# Binding a Helicobacter tRNA methyltransferase with a helical minibinder

The site on this putative tRNA (cytidine(34)-2'-O)-methyltransferase from Helicobacter posed an awkward chemical problem. A small nonpolar patch, made of an isoleucine and a proline, lay among amides and charged side chains of both signs. A 65-residue binder had to cover it without stranding those polar neighbours away from water.

Target sequence: MFNIVLVEPRIPQNTGNIGRLCVAGWGRLHLIHPLGFSVSQKEIKRSGMDYWQKLEVIEWENLSSFWQKHPVGENHFFFSTKAQSNYFGASFSDECFLYFGREDAGLDTKILEQYPNQTYKLPMREGRSINLATCVGAVLYEAIRQNLQLLEGG

Starting binder: DAARRDRYFRQGNALYEELVDRVDERGFDPAAERIFAMLQTLWDMIVNGDDADPLIPEVAAAIRQ

Computed backbone of the complex, before any changes:
């Protein structure tokens, strides 16, 4: 299982799409408040699907409370357009932590400064932003590709 | 900029809640699918700093048909 960490997401449609992706793709979803929306019974009803009931979703008051439970280790990876290295070079282990920032602002730059060797970008031909759920999908499925035999039990 | 973007996020989130309510009442049909796609376009505009004012009422009208 991979830990998808959304830090202060603002767009509920993206979080919903990522939740669906996590169920399909061995993902555990962590939501770091404040959110721009409520994770409500409406979101569950809208899906009309069992995947929200099967989804492991954990909400956290802030990054500090999250890191008290999950101290940053070498298997924590931070995604930002401001990173120097593209994510193709990263080695993702099972149970690793994949962090994504706000749709409009990304991750706090202090994180990039503190963990520069664990910060990666999606390489881009053009400067227009990539949708958050698309970014998560790309990274999650690379993590799956690297670990597929383990995830399927051999 | 930041203030306009914050207004757009609030407006977009309100439209999203209306669309979810519509789906709860009518089910997920081809019209709902098109409105979700319009809303995704709206989100992309907001994130990229585009003028979202023209699209907001179009999404609202589509939800309320």
């Amino acid at each position: 299982m991979f830990n998808i960490v959304l830090v202060e997401p603002r767009i509920p449609q993206n979080t919903g799409n990522i939740g669906r992706l996590c169920v399909a793709g061995w993902g555990r979803l962590h939501l770091i408040h404040p959110l721009g929306f409520s994770v409500s019974q409406k979101e569950i009803k809208r899906s009309g699907m069992d995947y929200w009931q099967k989804l492991e979703v954990i909400e956290w008051e802030n990054l500090s409370s999250f890191w008290q439970k999950h101290p940053v280790g070498e298997n924590h990876f931070f995604f930002s357009t401001k990173a120097q290295s593209n994510y193709f070079g990263a080695s993702f282990s099972d149970e690793c932590f994949l962090y994504f920032g706000r749709e409009d602002a990304g991750l706090d730059t202090k994180i990039l400064e503190q963990y520069p060797n664990q910060t990666y970008k999606l390489p881009m031909r053009e400067g227009r932003s990539i949708n958050l759920a698309t970014c998560v999908g790309a990274v999650l499925y690379e993590a799956i590709r690297q670990n597929l035999q383990l995830l399927e039990g051999g | 900029d930041a203030a306009r973007r914050d207004r757009y996020f609030r407006q977009g989130n309100a439209l999203y809640e209306e669309l979810v309510d519509r789906v709860d009442e009518r089910g997920f049909d081809p019209a709902a699918e098109r409105i979700f796609a319009m809303l995704q376009t709206l989100w992309d505009m907001i994130v990229n700093g585009d003028d979202a004012d023209p699209l907001i009422p179009e999404v609202a009208a589509a939800i309320r048909q």

Nothing here was measured: the structures were computed, and every verdict on binding came from a prediction.

In the starting model, binder helix 1 laid F9 and Y16 along target residues R10 to Q13, while V20 and D21 reached the target helix carrying K42 and R46. Binder helix 2 set W43 against target I11, P12 and Q13, and N48 against target R128.

## Helix 1 along the target surface

Predicted affinity for the target fell after Y16R. The binder's tyrosine had rested on target P12, Q13 and E43. Arginine might in principle have paired with E43, but the mutant could not be placed reliably on the target. A flexible, charged chain was probably a poor substitute for a ring lying over proline, and the starting design remained the current lead.

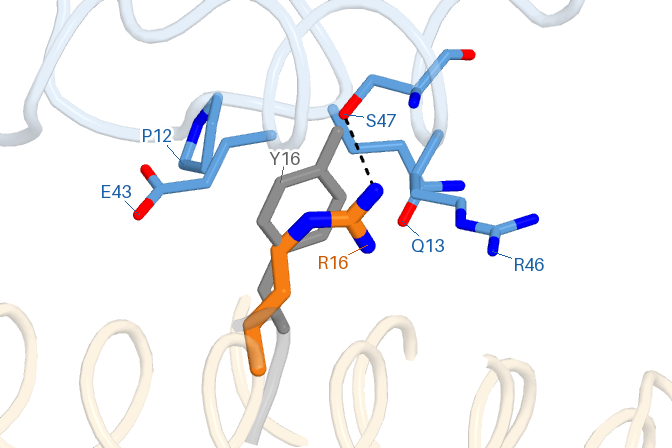
Y16R beside target P12, Q13, E43, R46 and S47, with the old side chain in gray, the new one in orange and target residues in blue. Dashes in these pictures mark polar contacts in a single prediction; only those that persist from model to model count as bonds in the text.

With the current lead as the baseline, R5K left modelled affinity about level. The salt bridge from binder R5 to target D104 dwindled to a glancing contact, and binder Y16 slipped off target E43, while binder D6 gained a salt bridge to target R10. These changes may have offset one another. The mutation was not kept.

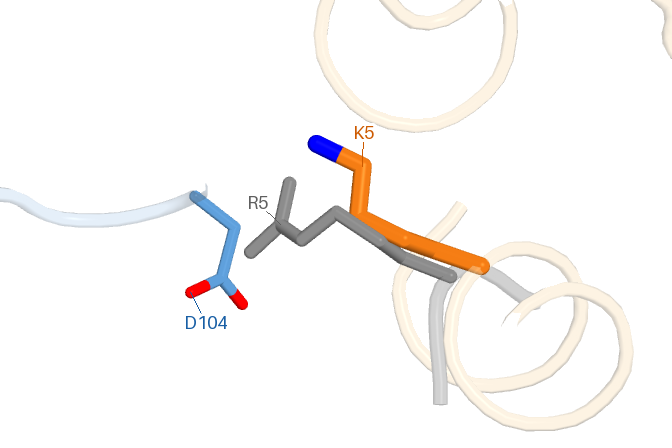
R5K next to target D104.

Following Y16M, predicted binding was reduced. Methionine offered an uncharged replacement for the ring on target P12, Q13 and E43, yet again no dependable complex emerged. Together with the arginine result, this suggested that the position needed a broad, flat surface and that hydrophobicity alone would not do.

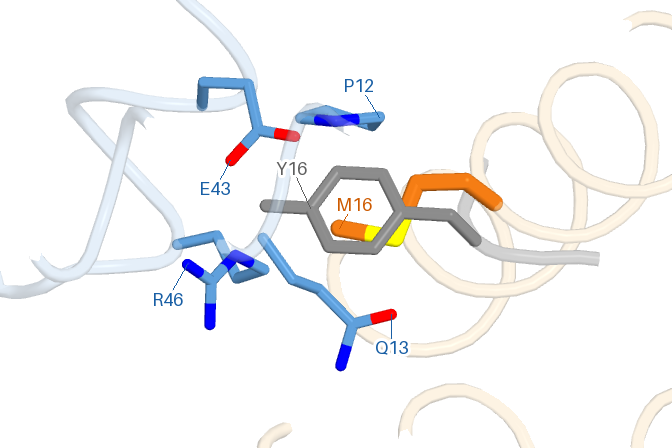
Y16M among target P12, Q13, E43 and R46.

## The target loops bearing R128 and R10

Given N48E, binding was expected to be essentially unaltered. At the end of binder helix 2, asparagine had leaned on target R128 and hydrogen-bonded to the backbone of S129. Glutamate preserved both interactions and added a salt bridge to R128 and a further hydrogen bond to S129; binder D6 also paired with target R10. The cost of stripping water from the charges may have cancelled the benefit.

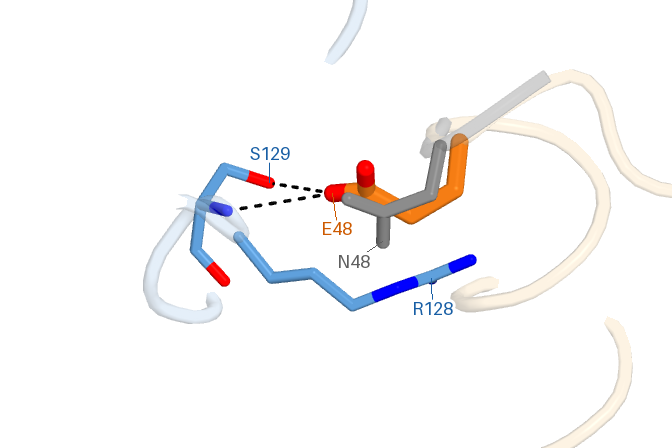
N48E alongside target R128 and S129.

The N48Q mutant was predicted to bind about as tightly as the current lead. Glutamine retained the asparagine's contacts and added hydrogen bonds to target R128 and S129, while binder N13 lost touch with target P12. Position 48 seemed to accept several polar side chains without rewarding extra hydrogen bonds, and asparagine stayed.

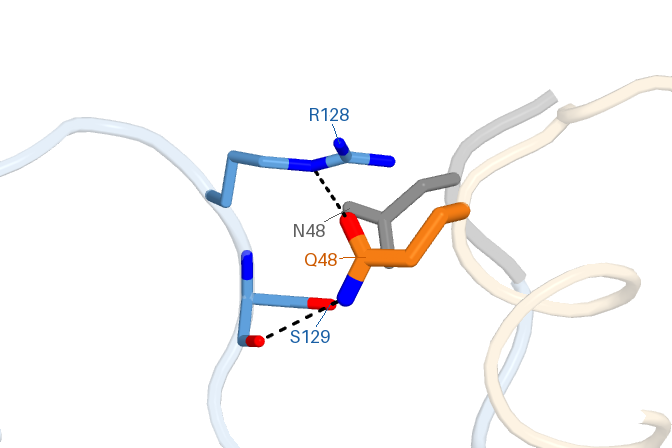
N48Q with target R128 and S129.

Computed affinity dropped after the paired mutations F9Y and D44L. Binder F9 had nestled among target R10, I11 and D104, whereas D44, on helix 2, had only grazed target R128 and N131. The mutant had no trustworthy binding geometry to inspect. A hydroxyl at a snug site or the loss of an acid near arginine could each have hurt, and the two effects could not be separated.

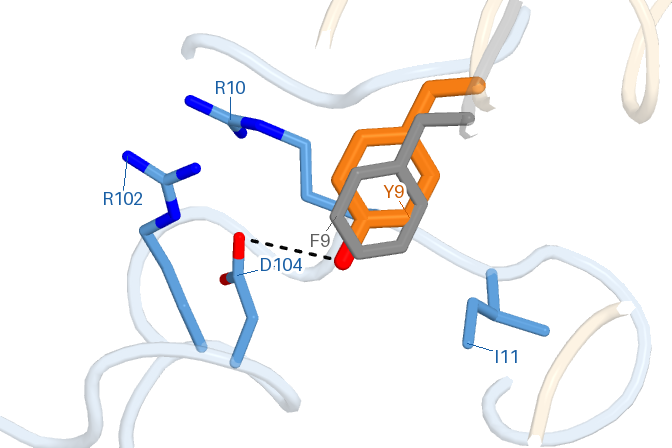
F9Y amid target R10, I11, R102 and D104.

Relative to the current lead, D6E raised predicted affinity. The aspartate on binder helix 1 had made no lasting contact in the lead, but glutamate, longer by a methylene, formed a salt bridge with target R10. The extra reach plausibly secured that pairing well enough to outweigh a close approach to the like charge of target D104. Elsewhere, binder Y16 shifted its packing from target E43 to S47, and binder N13 left target P12. This mutant became the current lead.

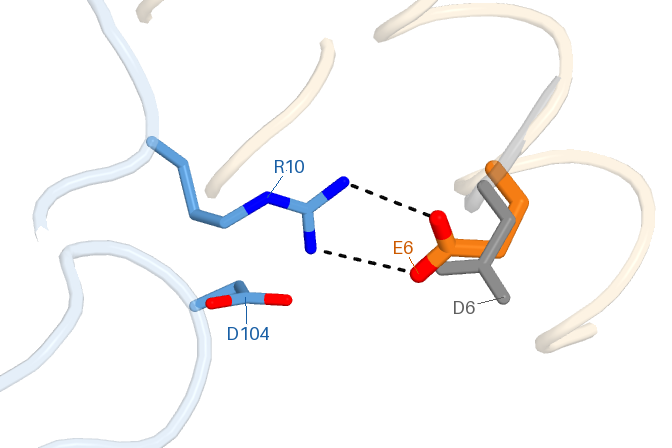
D6E near target R10 and D104.

## Around target P12 and its flanks

Following Y16W and V20L together, modelled binding was enhanced. The binder's tryptophan still covered target P12 and Q13 and hydrogen-bonded to E43, although the tyrosine's contacts with S47 disappeared. One helical turn along, valine had touched only target R46, whereas leucine reached K42 and E43 too. Binder Q40 settled against target Q13, and a salt bridge from binder D24 to target R46 was lost. The larger side chains probably buried more surface, though neither could claim the gain alone. Both were carried forward.

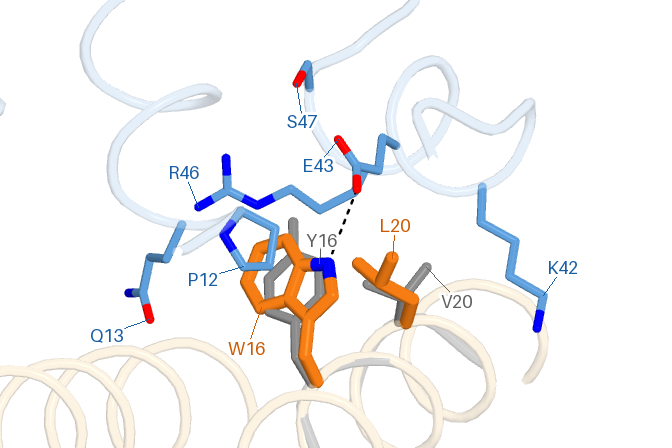
Y16W and V20L facing target P12, Q13, K42, E43, R46 and S47.

Given W16Y with N48Q, the expectation was diminished binding. The restored tyrosine made the same kinds of contact with target P12, Q13 and E43, and glutamine added a hydrogen bond to target S129. However, binder L20 came away from target E43, and binder Q40 from target Q13. Since N48Q had been neutral earlier, the smaller ring at 16 was the likelier cause. The current lead kept its tryptophan.

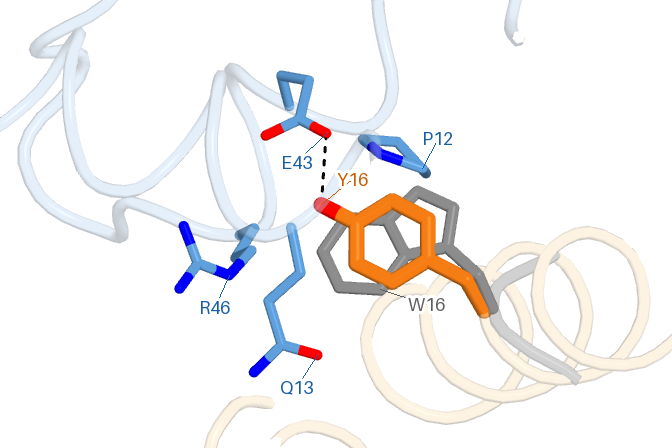
W16Y beside target P12, Q13, E43 and R46.

The mutant combining E6D and V47W was predicted to bind far more weakly than the current lead, and it found no convincing position on the target. The reversion shortened the binder acid that had reached target R10, while a bulky indole replaced the helix 2 valine lying against target E103. Crowding at that loop was a reasonable suspicion, but V47W was never tested alone.

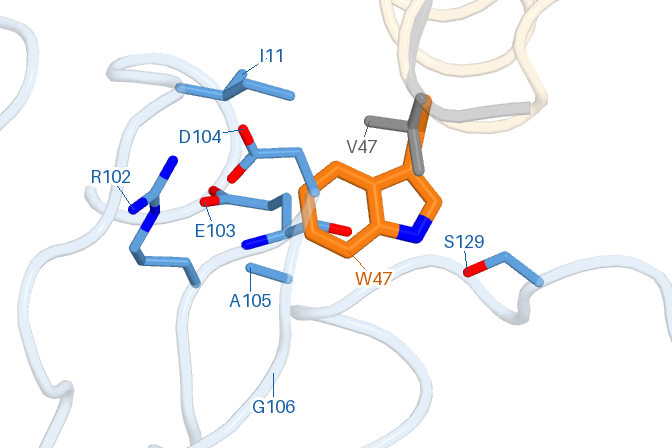
V47W, laid onto the earlier design's pose, with target I11, R102, E103, D104, A105, G106 and S129.

Predicted affinity improved after N13I and F28L. On binder helix 1, isoleucine exchanged the asparagine's hydrogen bond to the backbone of target G36 for nonpolar contact with P12. Position 28, in a binder loop, had no persistent target contact as either residue. Better coverage of the proline was the more direct explanation, although an effect of L28 on the binder's own fold could not be excluded. Both mutations entered the current lead.

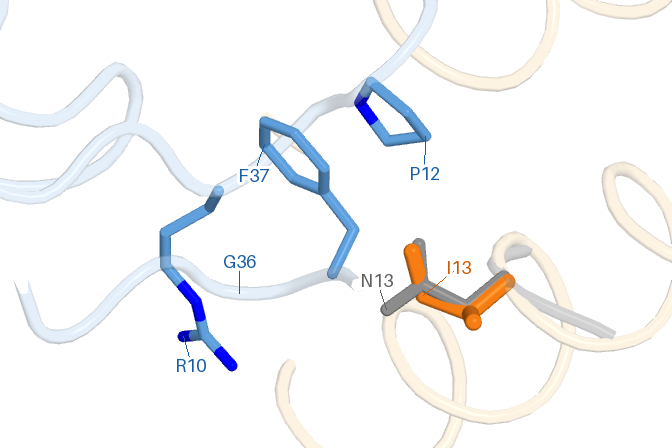
N13I near target R10, P12, G36 and F37.

Against that new baseline, I13N with M45R lowered computed affinity. Asparagine regained its hydrogen bond to target G36 and gave up the contact with P12. On binder helix 2, methionine had merely brushed target R128, and arginine found no stable partner. The result fitted a preference for packing at position 13, with the caveat that the added positive charge might also have contributed.

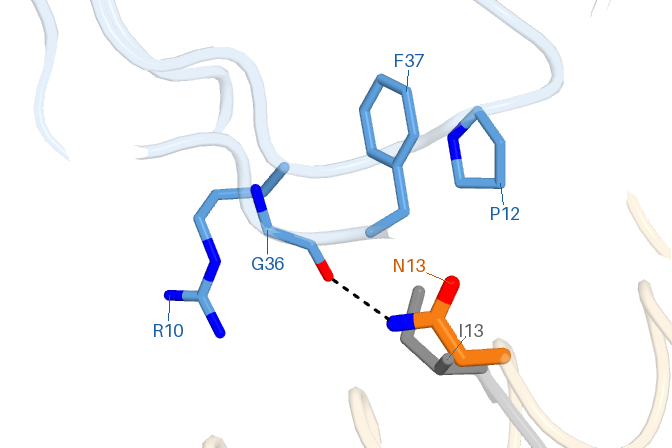
I13N with target R10, P12, G36 and F37.

## Helix 2 over target I11, P12 and Q13

Following I13N and W43Y, predicted binding was sharply reduced. Binder position 13 again traded target P12 for G36. Binder W43 had spanned target I11, P12 and Q13 and hydrogen-bonded to Q13, but tyrosine reached only I11 and P12. Backbone-mediated hydrogen bonds from binder F36 to target Q13 and from binder N48 to target S129 also vanished, while binder E6 gained a salt bridge to target R102. The drop exceeded that of the previous I13N mutant, which cast suspicion on position 43.

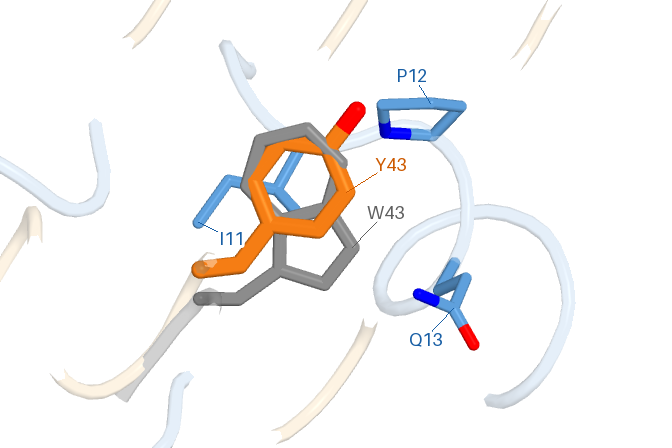
W43Y against target I11, P12 and Q13.

Given W43Y with D44E, binding was expected to be greatly diminished. This time tyrosine touched target I11, P12 and Q13, but still lacked the hydrogen bond. Binder residue 44 swapped the salt bridge it had by now formed with target R128 for a hydrogen bond to N131. Binder Q40 lost target Q13, and binder N48 lost its bond to target S129. New packing by binder R5 on target D104, and by binder I13 on target G36 and F37, evidently could not compensate.

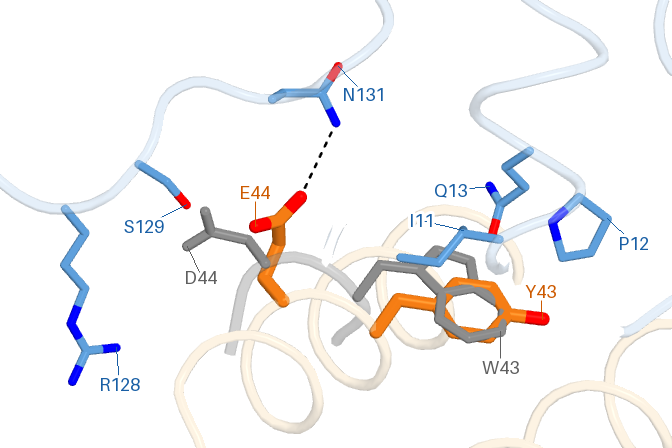
W43Y and D44E with target I11, P12, Q13, R128, S129 and N131.

The mutant carrying F9E and W43F was predicted to bind much more weakly than the current lead, with no well-defined complex. Both original binder rings had bordered target I11. Glutamate put a negative charge where F9 had touched target D104, and phenylalanine at 43 offered less surface and no donor for target Q13. Either change could have undermined the interface.

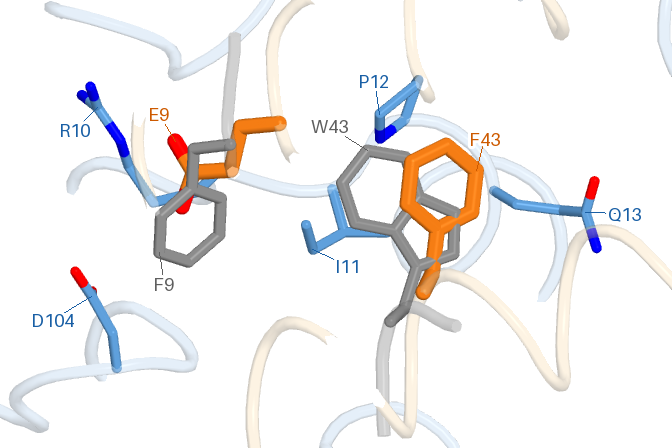
W43F and F9E among target R10, I11, P12, Q13 and D104.

Modelled affinity fell steeply after W43L alone. Leucine sustained none of the tryptophan's contacts with target I11, P12 and Q13, and the binder shifted on the target. Binder F36 and Q40 both lost their hold on Q13, while binder E6 moved away from target D104. The indole appeared to help seat the whole helix.

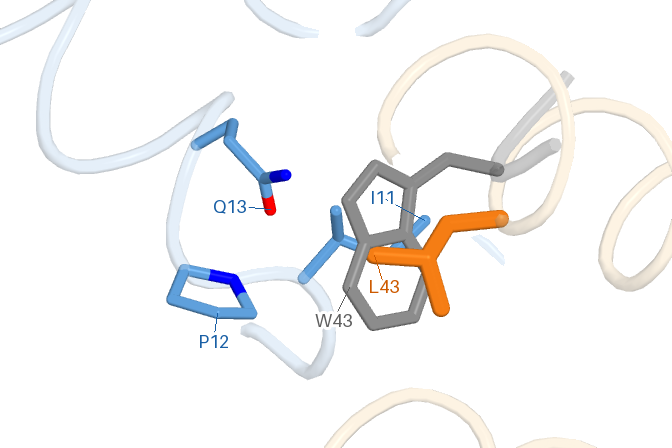
W43L beside target I11, P12 and Q13.

With the current lead as the baseline, W43Y by itself lowered predicted affinity by a large margin. Tyrosine retained only target I11, losing the packing against P12 and Q13 and the hydrogen bond to Q13. This mutation was therefore enough to cause a severe loss without its earlier partners. The site seemed to need the indole's size and suitably placed NH, which a smaller aromatic ring could not reproduce. W43 stayed.

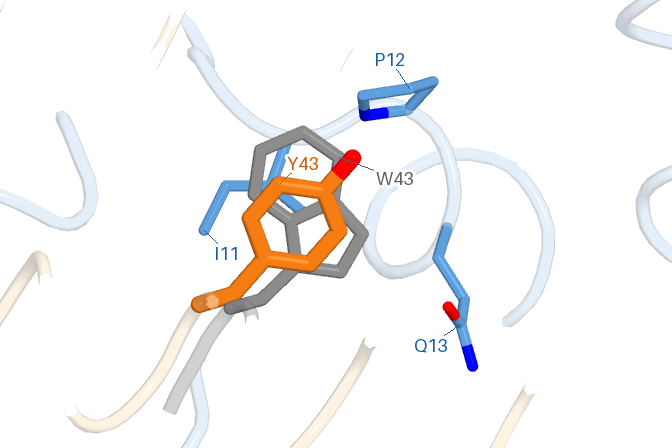
W43Y facing target I11, P12 and Q13.

## Helix 3 and the rim near target G36

Following P54R, predicted binding was essentially unaltered. Neither proline nor arginine at this position in binder helix 3 engaged the target consistently, which probably explained why so drastic a chemical change mattered so little. It was not adopted.

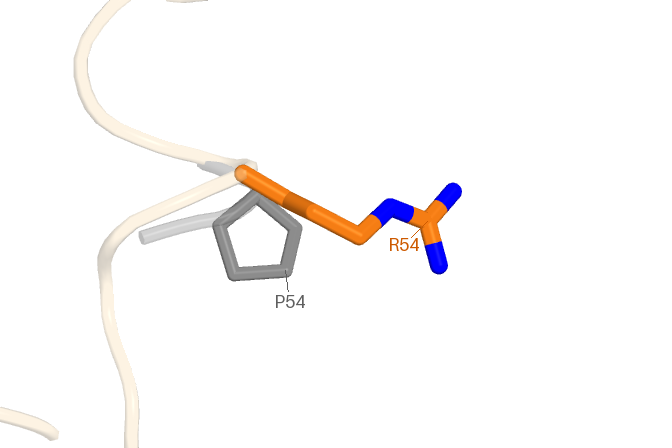
P54R, with no target residue close enough to be drawn.

Given I13Y, binding was expected to stay about the same. Tyrosine gave up the isoleucine's contact with target P12, lay against R10 and G36, and hydrogen-bonded to the R10 backbone. Binder Q40 and D44 gained hydrogen bonds with target Q13 and N131, respectively. Contact with P12 was thus apparently replaceable at position 13 by other interactions nearby. The current lead retained isoleucine.

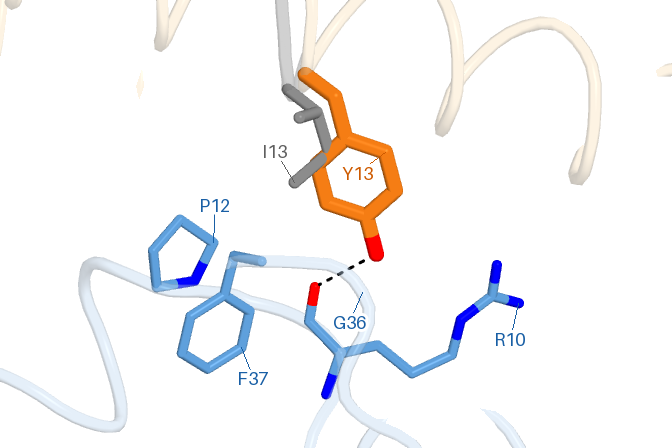
I13Y among target R10, P12, G36 and F37.

## The interface as a whole

The best design carried D6E, N13I, Y16W, V20L and F28L. It was predicted to bind far better than the starting binder, with a confidently modelled interface.

Final binder: DAARRERYFRQGIALWEELLDRVDERGLDPAAERIFAMLQTLWDMIVNGDDADPLIPEVAAAIRQ

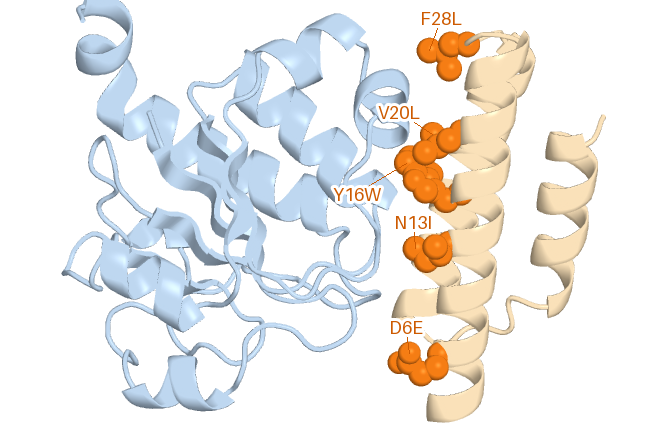
The whole final complex, with the target in pale blue, the binder in pale orange and the side chains that differ from the start as orange spheres.

The predictions favored an aromatic cover over target I11, P12 and Q13. The clearest requirement was tryptophan at binder position 43, spanning that patch and hydrogen-bonding to Q13. Position 16 called for a ring, probably best as tryptophan, which improved the design together with leucine at 20 against target K42 and R46. Phenylalanine at 9 seemed worth preserving, although it was only changed in paired mutants, and position 13 did about equally well with isoleucine or tyrosine.

Around this core, the favored design met the target's basic residues with acids. Binder E6 reached target R10, E17 and D21 paired with K42, D24 with K45, and D44 and D50 with R128, though only E6 had its benefit isolated. Extra polar contacts at binder position 48 brought no predicted gain, nor did the mutations at 5 and 54. The predictions argued against smaller side chains at 43 and flexible, nonaromatic ones at 16, and more tentatively against added polarity at 9 or bulk at 47.